Scientist: The target is the cytochrome c-type biogenesis protein H Ig-like domain-containing protein from unclassified Elusimicrobiota: MKRSAALAVALIAAASGACDWLTGDFRLTGTIEISPSLQARVPKTNSVLFIIAQNGGGVPVAVHRIVNPEFPATFKMSPEDLLVPGIRRRERLNVIALLNAHGNLGAPLPGDLEGRDEETVYPGDRGVRLRLNTAH

The starting antibody Fv, with heavy (HC) and light (LC) chains each numbered sequentially, is: VH: QVQLQQSGPRLVRPSQTLSLTCAISGDSINDIADGWSWIRQSPSRGLEWLGRTYYFMKWSNDYAVSVKSRITVNPDTSRNQFTLQLNSVTPEDTALYYCAREKRKSGEIDIWGQGTLVTVSS VL: QSALTQPASVSGSPGQSITISCTGTSSDGFLILFVSWYQQHPDKAPKVLLYEVNKRASGVSSRFSGSKSGNTASLTISGLQAEDQADYHCSSVTSNNLIVFGGGTKLTVL

Predicted starting complex, target first:
Amino acid sequence: MKRSAALAVALIAAASGACDWLTGDFRLTGTIEISPSLQARVPKTNSVLFIIAQNGGGVPVAVHRIVNPEFPATFKMSPEDLLVPGIRRRERLNVIALLNAHGNLGAPLPGDLEGRDEETVYPGDRGVRLRLNTAH
Amino acid sequence: QVQLQQSGPRLVRPSQTLSLTCAISGDSINDIADGWSWIRQSPSRGLEWLGRTYYFMKWSNDYAVSVKSRITVNPDTSRNQFTLQLNSVTPEDTALYYCAREKRKSGEIDIWGQGTLVTVSS
Amino acid sequence: QSALTQPASVSGSPGQSITISCTGTSSDGFLILFVSWYQQHPDKAPKVLLYEVNKRASGVSSRFSGSKSGNTASLTISGLQAEDQADYHCSSVTSNNLIVFGGGTKLTVL
């Protein structure tokens, strides 16, 4: 099953109705590929691959960074990657991958590569796949 | 070492816009770990969080429901500052106003400005 | 009212321990997971004491400790001292990532 609907929660949170929340167990794993047509645009050194999870409102809730990635690049997002105190166990997520040569998150610059997953994923999902297929 | 310095008018007439500025030293306003907030304090309501601006890929805002229709918090990255605008004020907006840095992941407000007492009266 | 409820006042004598409660009134339960505590002396801005329920901010005495049970977070001040006389505020984060404060507690050192 690709989607996790874990109903079990840490005992610390269970008595207060917090069983729908992840604060220490967030995980998302997958692989980032690159379109063959963009392979020559990948910087040979000094590149940073960002994997960003957004919720249904487009709010980034987690970010993971890989320096000088080799493609296909595997990733594991964990609680250290969270940008918010916690997320719902069934939080609807969309994943974005950005590859750039400057190491900064901001408005895309010329030469930045991007891939977006149009399919919704959930915390705990494994085998998320994205393809860098857009050049800025 | 991080300091927040507030400025702005202390007297505002009803129906006008309350505007305050917070200058940041020792930190960058566009650090993704941080949010930049306004909080007010009055005897009748205690501490009241009003809203924030924060940067991740773009500038975004979150506002308290009680003021959402009247509030704007704006960053000014060139001056390393952020501002509060509260429209259509009434005497109930009289309060001591603080700007603050919040840590987005852990939820605390770890740096506070000195406070500006704003009186709304005719 | 506030989504976080604190007693209006508490008192204690020097050397004693006192506890200030902060109880969530929201049905979603998220509020109690990320409680912070602030000390505010007269005419001063609040100063963070604790965050994430029980983590002390830099430079805060180990006399200040935090805990939670059920839907209530608690601040405990041990070895009460005259300079502990102040207002104490709790805050937390809603499930929409908004910050809310409790009503505040005035601590009197007798």

Colleague: All the structures and binding outcomes here are computational predictions, and none has been measured.

Scientist: True or false: LC Ser95Leu would bind better than the starting design.

Colleague: False, it is predicted to underperform. A small hydroxyl side chain in CDR-L3 becomes larger and hydrophobic. Neither design can be placed reliably on the target, so contacts cannot explain the drop. The starting design remains the current lead.

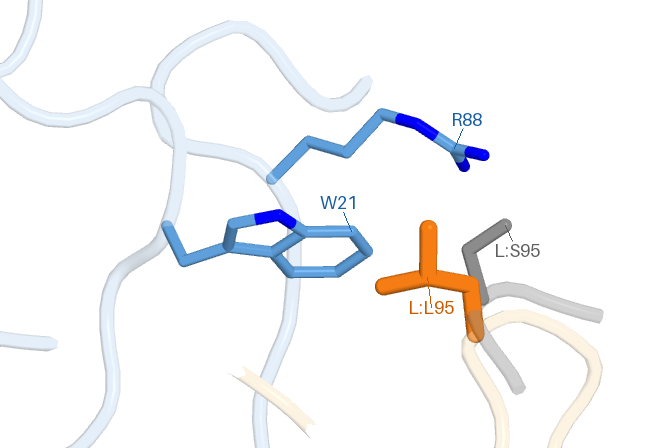
LC Ser95Leu, with the old side chain in gray, the new one in orange, and target Trp21 and Arg88 in blue. These views use one predicted model apiece and draw its polar contacts as dashes; some don't hold up in repeat predictions, and the text doesn't count them.

Scientist: Which direction does binding move with HC Tyr54Phe?

Colleague: Downward, by prediction. This CDR-H2 mutation keeps the aromatic ring and removes its hydroxyl. The binding mode is still uncertain, so I cannot name a partner for that hydroxyl.

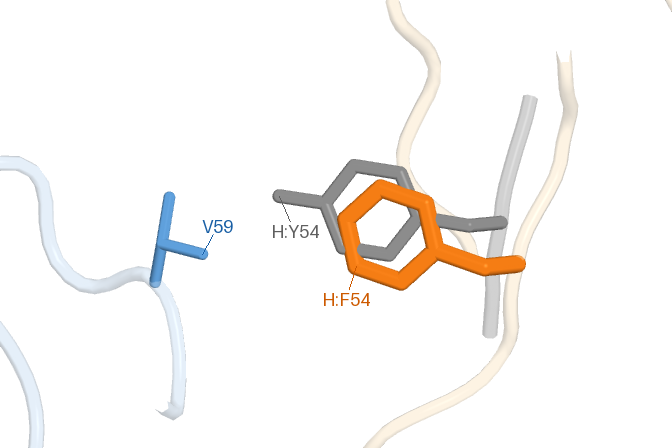
HC Tyr54Phe, shown with target Val59.

Scientist: Does HC Tyr54Leu damage the interface?

Colleague: Yes, predicted binding suffers, again with no dependable placement. Leucine and phenylalanine both lack the hydroxyl, which tentatively suggests that this polar group is useful.

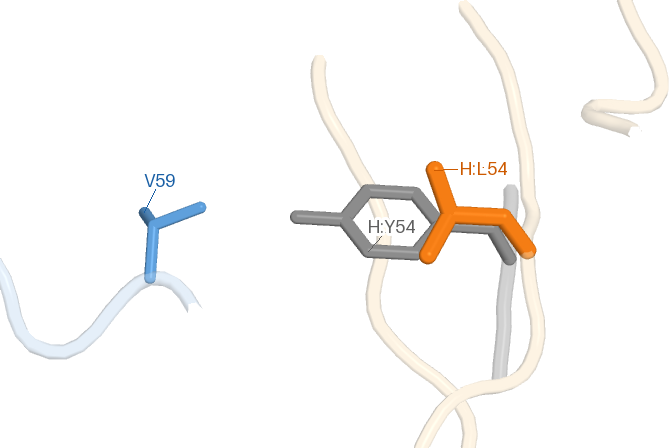
HC Tyr54Leu, shown with target Val59.

Scientist: Is HC Arg104Leu expected to increase affinity?

Colleague: No, a decrease is expected. CDR-H3 trades a long, positively charged hydrogen-bond donor for a branched hydrocarbon, and how the antibody docks remains unresolved.

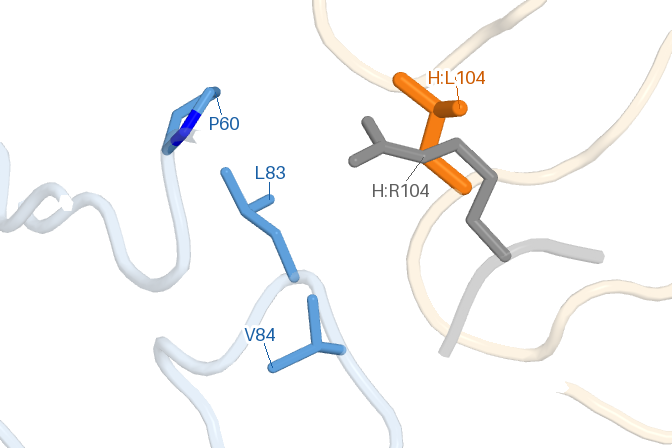
HC Arg104Leu, with target Pro60, Leu83 and Val84.

Scientist: Would you classify HC Arg104Thr as affinity-enhancing, affinity-reducing or neutral?

Colleague: Affinity-reducing, as modelled. There are no trustworthy contacts to interpret, but a short polar side chain apparently cannot stand in for arginine either.

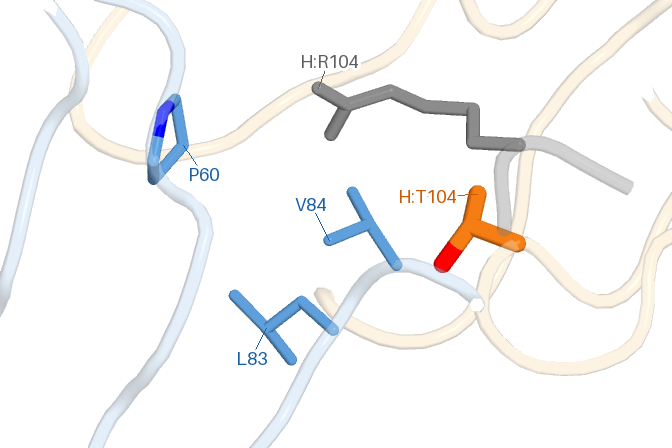
HC Arg104Thr, with target Pro60, Leu83 and Val84.

Scientist: If LC Asp28Ile were adopted, would it be worth keeping?

Colleague: No, computed binding declines. A negative charge in CDR-L1 gives way to a branched hydrophobic group. Without a settled docking arrangement, the cause is unclear.

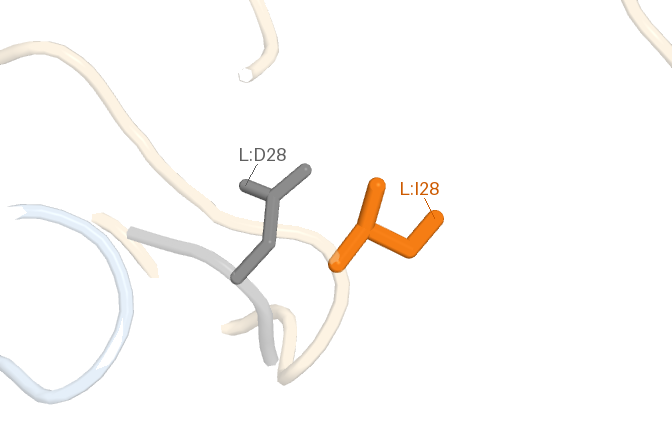
LC Asp28Ile, with no target residue close enough to be drawn.

Scientist: True or false: HC Tyr55Pro would outperform the current lead.

Colleague: False, it is expected to bind less well. Proline removes an aromatic ring and a backbone hydrogen-bond donor from CDR-H2 and restricts the loop. Any of these could matter, but the complex is too uncertain to tell.

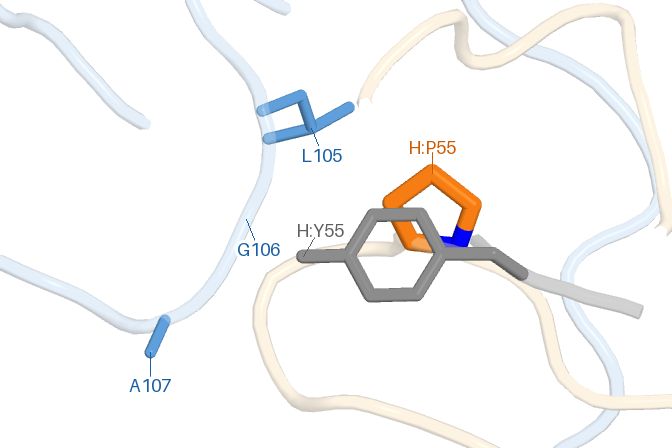
HC Tyr55Pro, with target Leu105, Gly106 and Ala107.

Scientist: Which way does binding go with HC Phe56Tyr?

Colleague: The prediction moves downward. This adds a hydroxyl to the next ring along CDR-H2. Burying a hydroxyl without a partner can be costly, though that is conjecture with no reliable placement. The starting design is still the current lead.

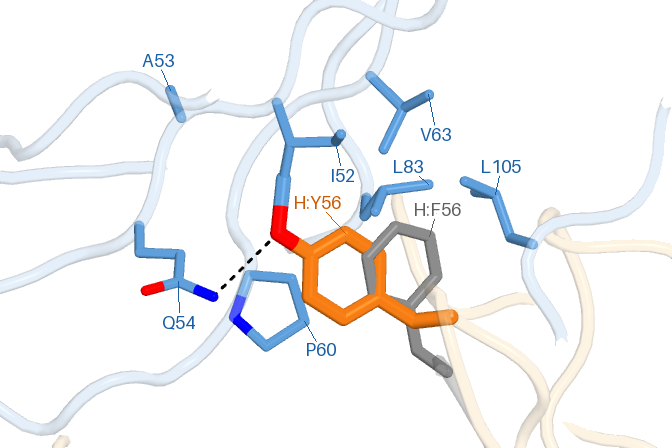
HC Phe56Tyr, with target residues including Ile52, Pro60, Val63, Leu83 and Leu105.

Scientist: Can you tell me whether LC Asn97Trp damages the interface?

Colleague: No damage is predicted; it likely benefits binding. The antibody now takes a defined position on the target. The new tryptophan in CDR-L3 rests against target Val61, Val84 and Pro85 and hydrogen-bonds to the backbone of target Gly86. A large ring plausibly covers this nonpolar patch better than the small, polar asparagine can. This design becomes the current lead.

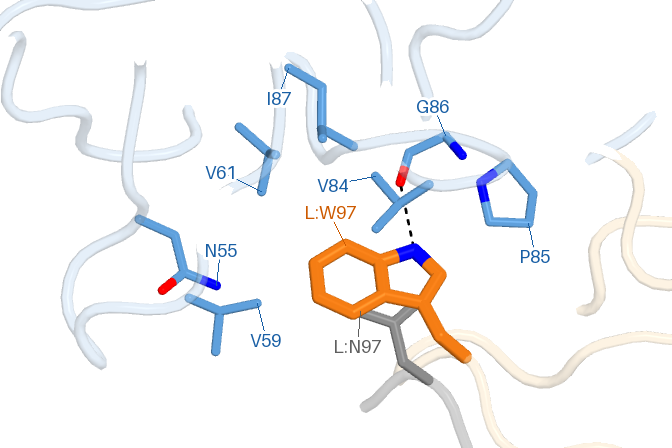
LC Asn97Trp, with target residues including Val61, Val84, Pro85 and Gly86.

Scientist: Is adding HC Ala33Lys expected to raise affinity?

Colleague: Yes, a large increase is expected. Yet neither alanine nor lysine at this CDR-H1 position makes a consistent contact with the target, and HC Met57 loses its packing against target Ile52. The contacts do not explain the gain. An indirect effect on loop shape or charge is possible. The current lead now carries both HC Ala33Lys and LC Asn97Trp.

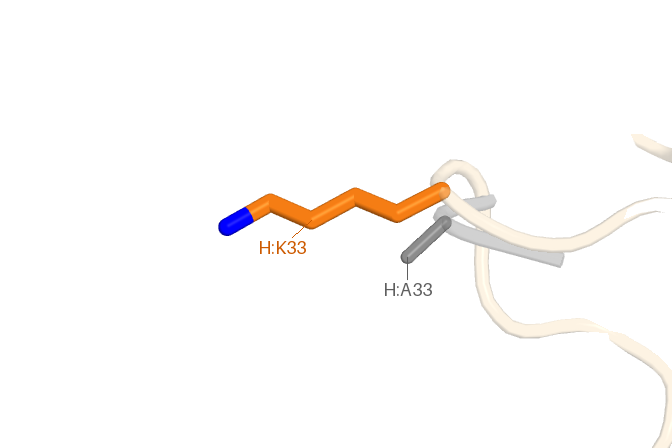
HC Ala33Lys, with no target residue near enough to be drawn.

Scientist: How would you classify HC Arg104Leu on this new background?

Colleague: Strongly affinity-reducing, by prediction. In the current lead, the arginine only grazes target Pro60, Leu83, Val84 and Pro85. Those nonpolar neighbours might seem to suit leucine, but the mutant loses its well-defined binding mode altogether. A residue with light contacts can still be hard to replace.

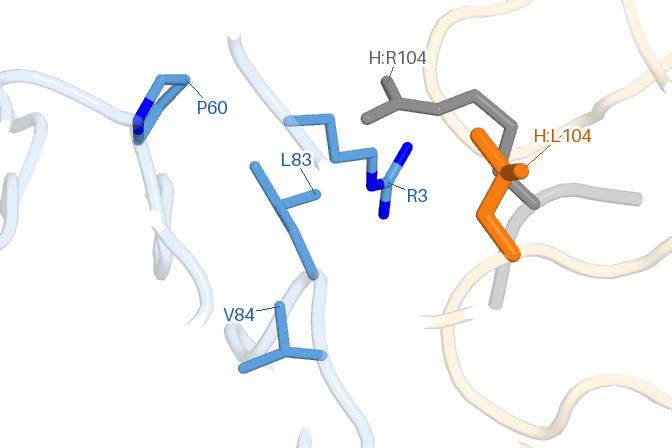
HC Arg104Leu, with target Arg3, Pro60, Leu83 and Val84.

Scientist: Would HC Arg104Tyr be worth keeping for binding purposes?

Colleague: No, modelled binding declines sharply. Tyrosine offers bulk and a hydrogen-bond donor, but the antibody again cannot be docked with confidence. Those properties seem insufficient without arginine's charge or shape.

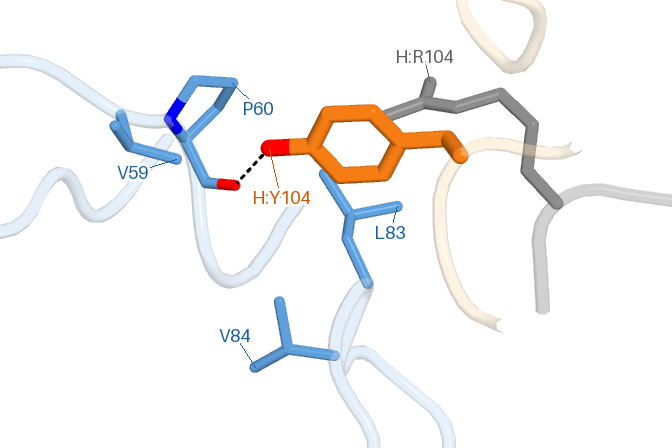
HC Arg104Tyr, with target Val59, Pro60, Leu83 and Val84.

Scientist: True or false: HC Phe56Pro would bind better than the current lead.

Colleague: False, it is predicted to do far worse. The phenylalanine sits against a hydrophobic cluster of target Ile52, Pro60, Val63, Leu83 and Leu105. Proline no longer reaches target Ile52 or Val63, and the antibody shifts. HC Ile32 now meets target Val63 and Leu83, and HC Tyr55 leans on target Leu105, while HC Lys105 loses its hydrogen bond to the backbone of target Pro79. The new packing evidently does not compensate. Since tyrosine also fares worse here, I infer a preference for a large, wholly nonpolar ring.

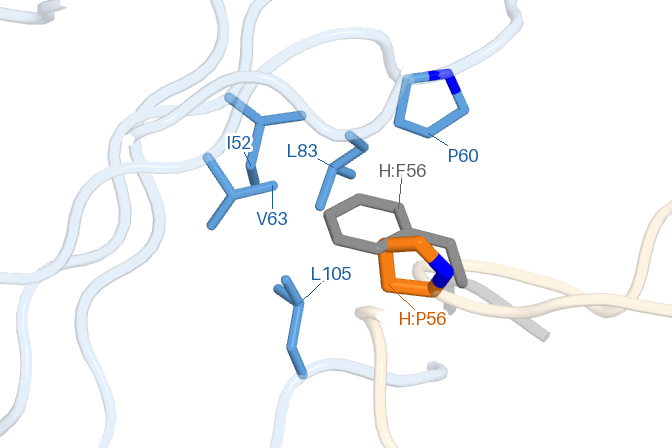
HC Phe56Pro, with target Ile52, Pro60, Val63, Leu83 and Leu105.

Scientist: In which direction does HC Tyr55Arg move binding?

Colleague: Downward, as computed. Both residues hydrogen-bond to the backbone of target Leu105, so that contact does not account for the difference. Arginine and proline both give up the aromatic ring, which may help shape CDR-H2 or fit the neighbouring target loop. The tyrosine stays.

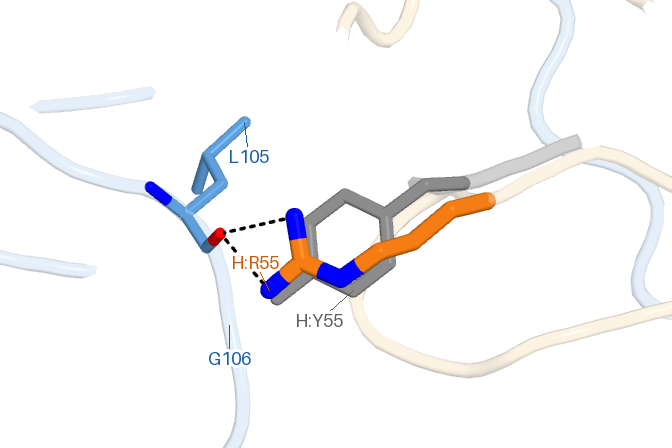
HC Tyr55Arg, with target Leu105 and Gly106.

Scientist: Would HC Arg104Met harm the interface?

Colleague: Yes, predicted binding suffers badly. Methionine is long and flexible like arginine, yet the light contacts around target Pro60 give way to an uncertain placement. Leucine, threonine, tyrosine and methionine all lack the charged guanidinium group, so its charge or hydrogen-bonding geometry is probably what counts.

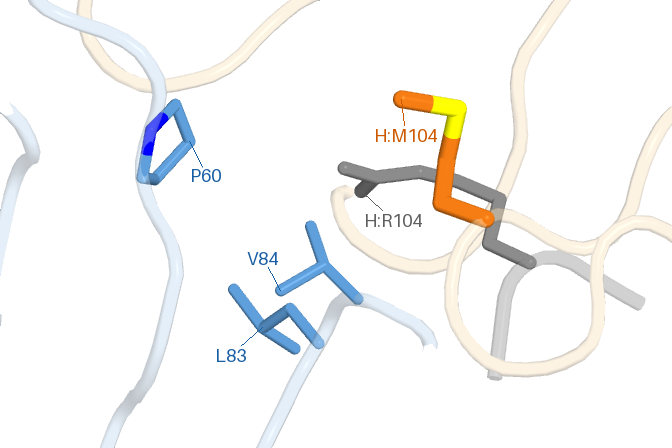
HC Arg104Met, with target Pro60, Leu83 and Val84.

Scientist: Should we expect higher affinity from LC Trp97Tyr?

Colleague: Yes, an increase is expected. In the current lead, tryptophan contacts target Val59, Val61, Val84 and Pro85. Tyrosine gives up target Val61 but keeps the rest, along with the hydrogen bond to the backbone of target Gly86. Elsewhere, HC Tyr54 now packs against target Pro60, and HC Arg104 hydrogen-bonds to that proline's backbone, while HC Tyr55 loses its bond to target Leu105. The smaller ring may let the HC loops settle more snugly around target Pro60. This design becomes the current lead.

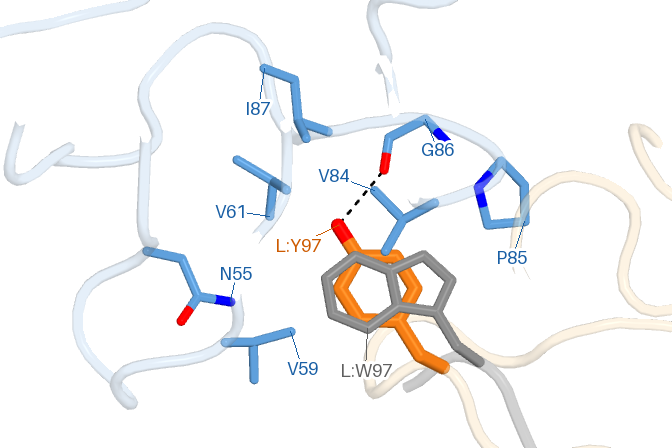
LC Trp97Tyr, with target residues including Val59, Val61, Val84, Pro85 and Gly86.

Scientist: Is HC Lys105Arg affinity-enhancing, affinity-reducing or neutral?

Colleague: About neutral, by prediction. This CDR-H3 lysine lies against target Leu82 and hydrogen-bonds to the backbone of target Pro79. Arginine keeps the packing and the positive charge but loses the bond, suggesting that the bond is dispensable. The current lead keeps its lysine.

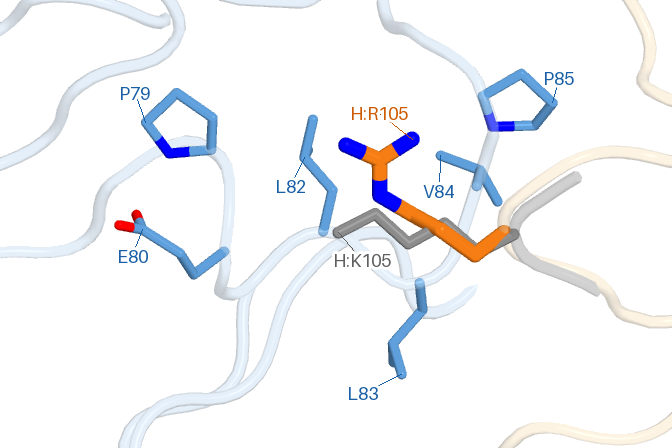
HC Lys105Arg, with target residues including Pro79, Glu80 and Leu82.

Scientist: Which design is best overall?

Colleague: HC Ala33Lys + LC Asn97Tyr. It has a confidently modelled interface and is predicted to bind far better than the starting design. Its sequence is: VH: QVQLQQSGPRLVRPSQTLSLTCAISGDSINDIKDGWSWIRQSPSRGLEWLGRTYYFMKWSNDYAVSVKSRITVNPDTSRNQFTLQLNSVTPEDTALYYCAREKRKSGEIDIWGQGTLVTVSS VL: QSALTQPASVSGSPGQSITISCTGTSSDGFLILFVSWYQQHPDKAPKVLLYEVNKRASGVSSRFSGSKSGNTASLTISGLQAEDQADYHCSSVTSNYLIVFGGGTKLTVL

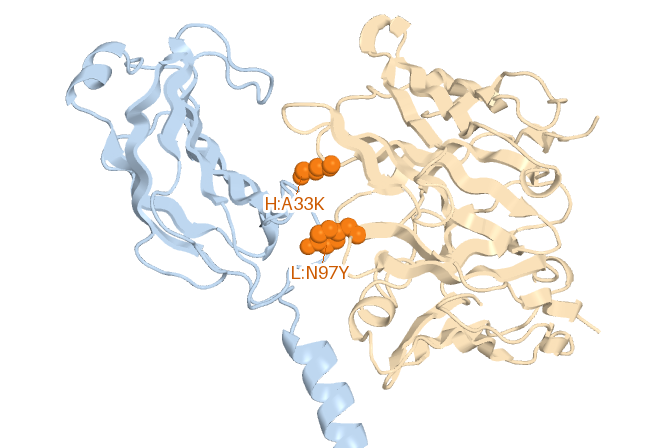
The whole final complex, with the target in pale blue, the binder in pale orange, and the HC Ala33Lys + LC Asn97Tyr side chains as orange spheres.

Scientist: What does this target want from a binder?

Colleague: The predictions favor rings against its nonpolar patches, supported by hydrogen bonds to its backbone. At LC position 97 they favor an aromatic residue that can hydrogen-bond, tyrosine over tryptophan, covering target Val59, Val84 and Pro85 and reaching Gly86. In CDR-H2, they favor phenylalanine at HC position 56 for the hydrophobic cluster, and tyrosines at HC positions 54 and 55 against target Pro60 and Gly106, respectively.

They also favor arginine at HC position 104 beside target Pro60, lysine or arginine at HC position 105 against target Leu82, and lysine over alanine at HC position 33, for reasons the contacts do not reveal.

Further packing comes from HC Met57 on target Leu98 and Leu105, from LC Phe30, Leu33 and Ser95 on target Trp21, and from LC Phe34 and Val93 on target Pro85, though alternatives there are mostly unexplored.

The predictions argue against proline at HC position 55 or 56, uncharged replacements for HC Arg104, and adding hydrophobicity indiscriminately, as with LC Ser95Leu or LC Asp28Ile, although those two results rest on uncertain complexes.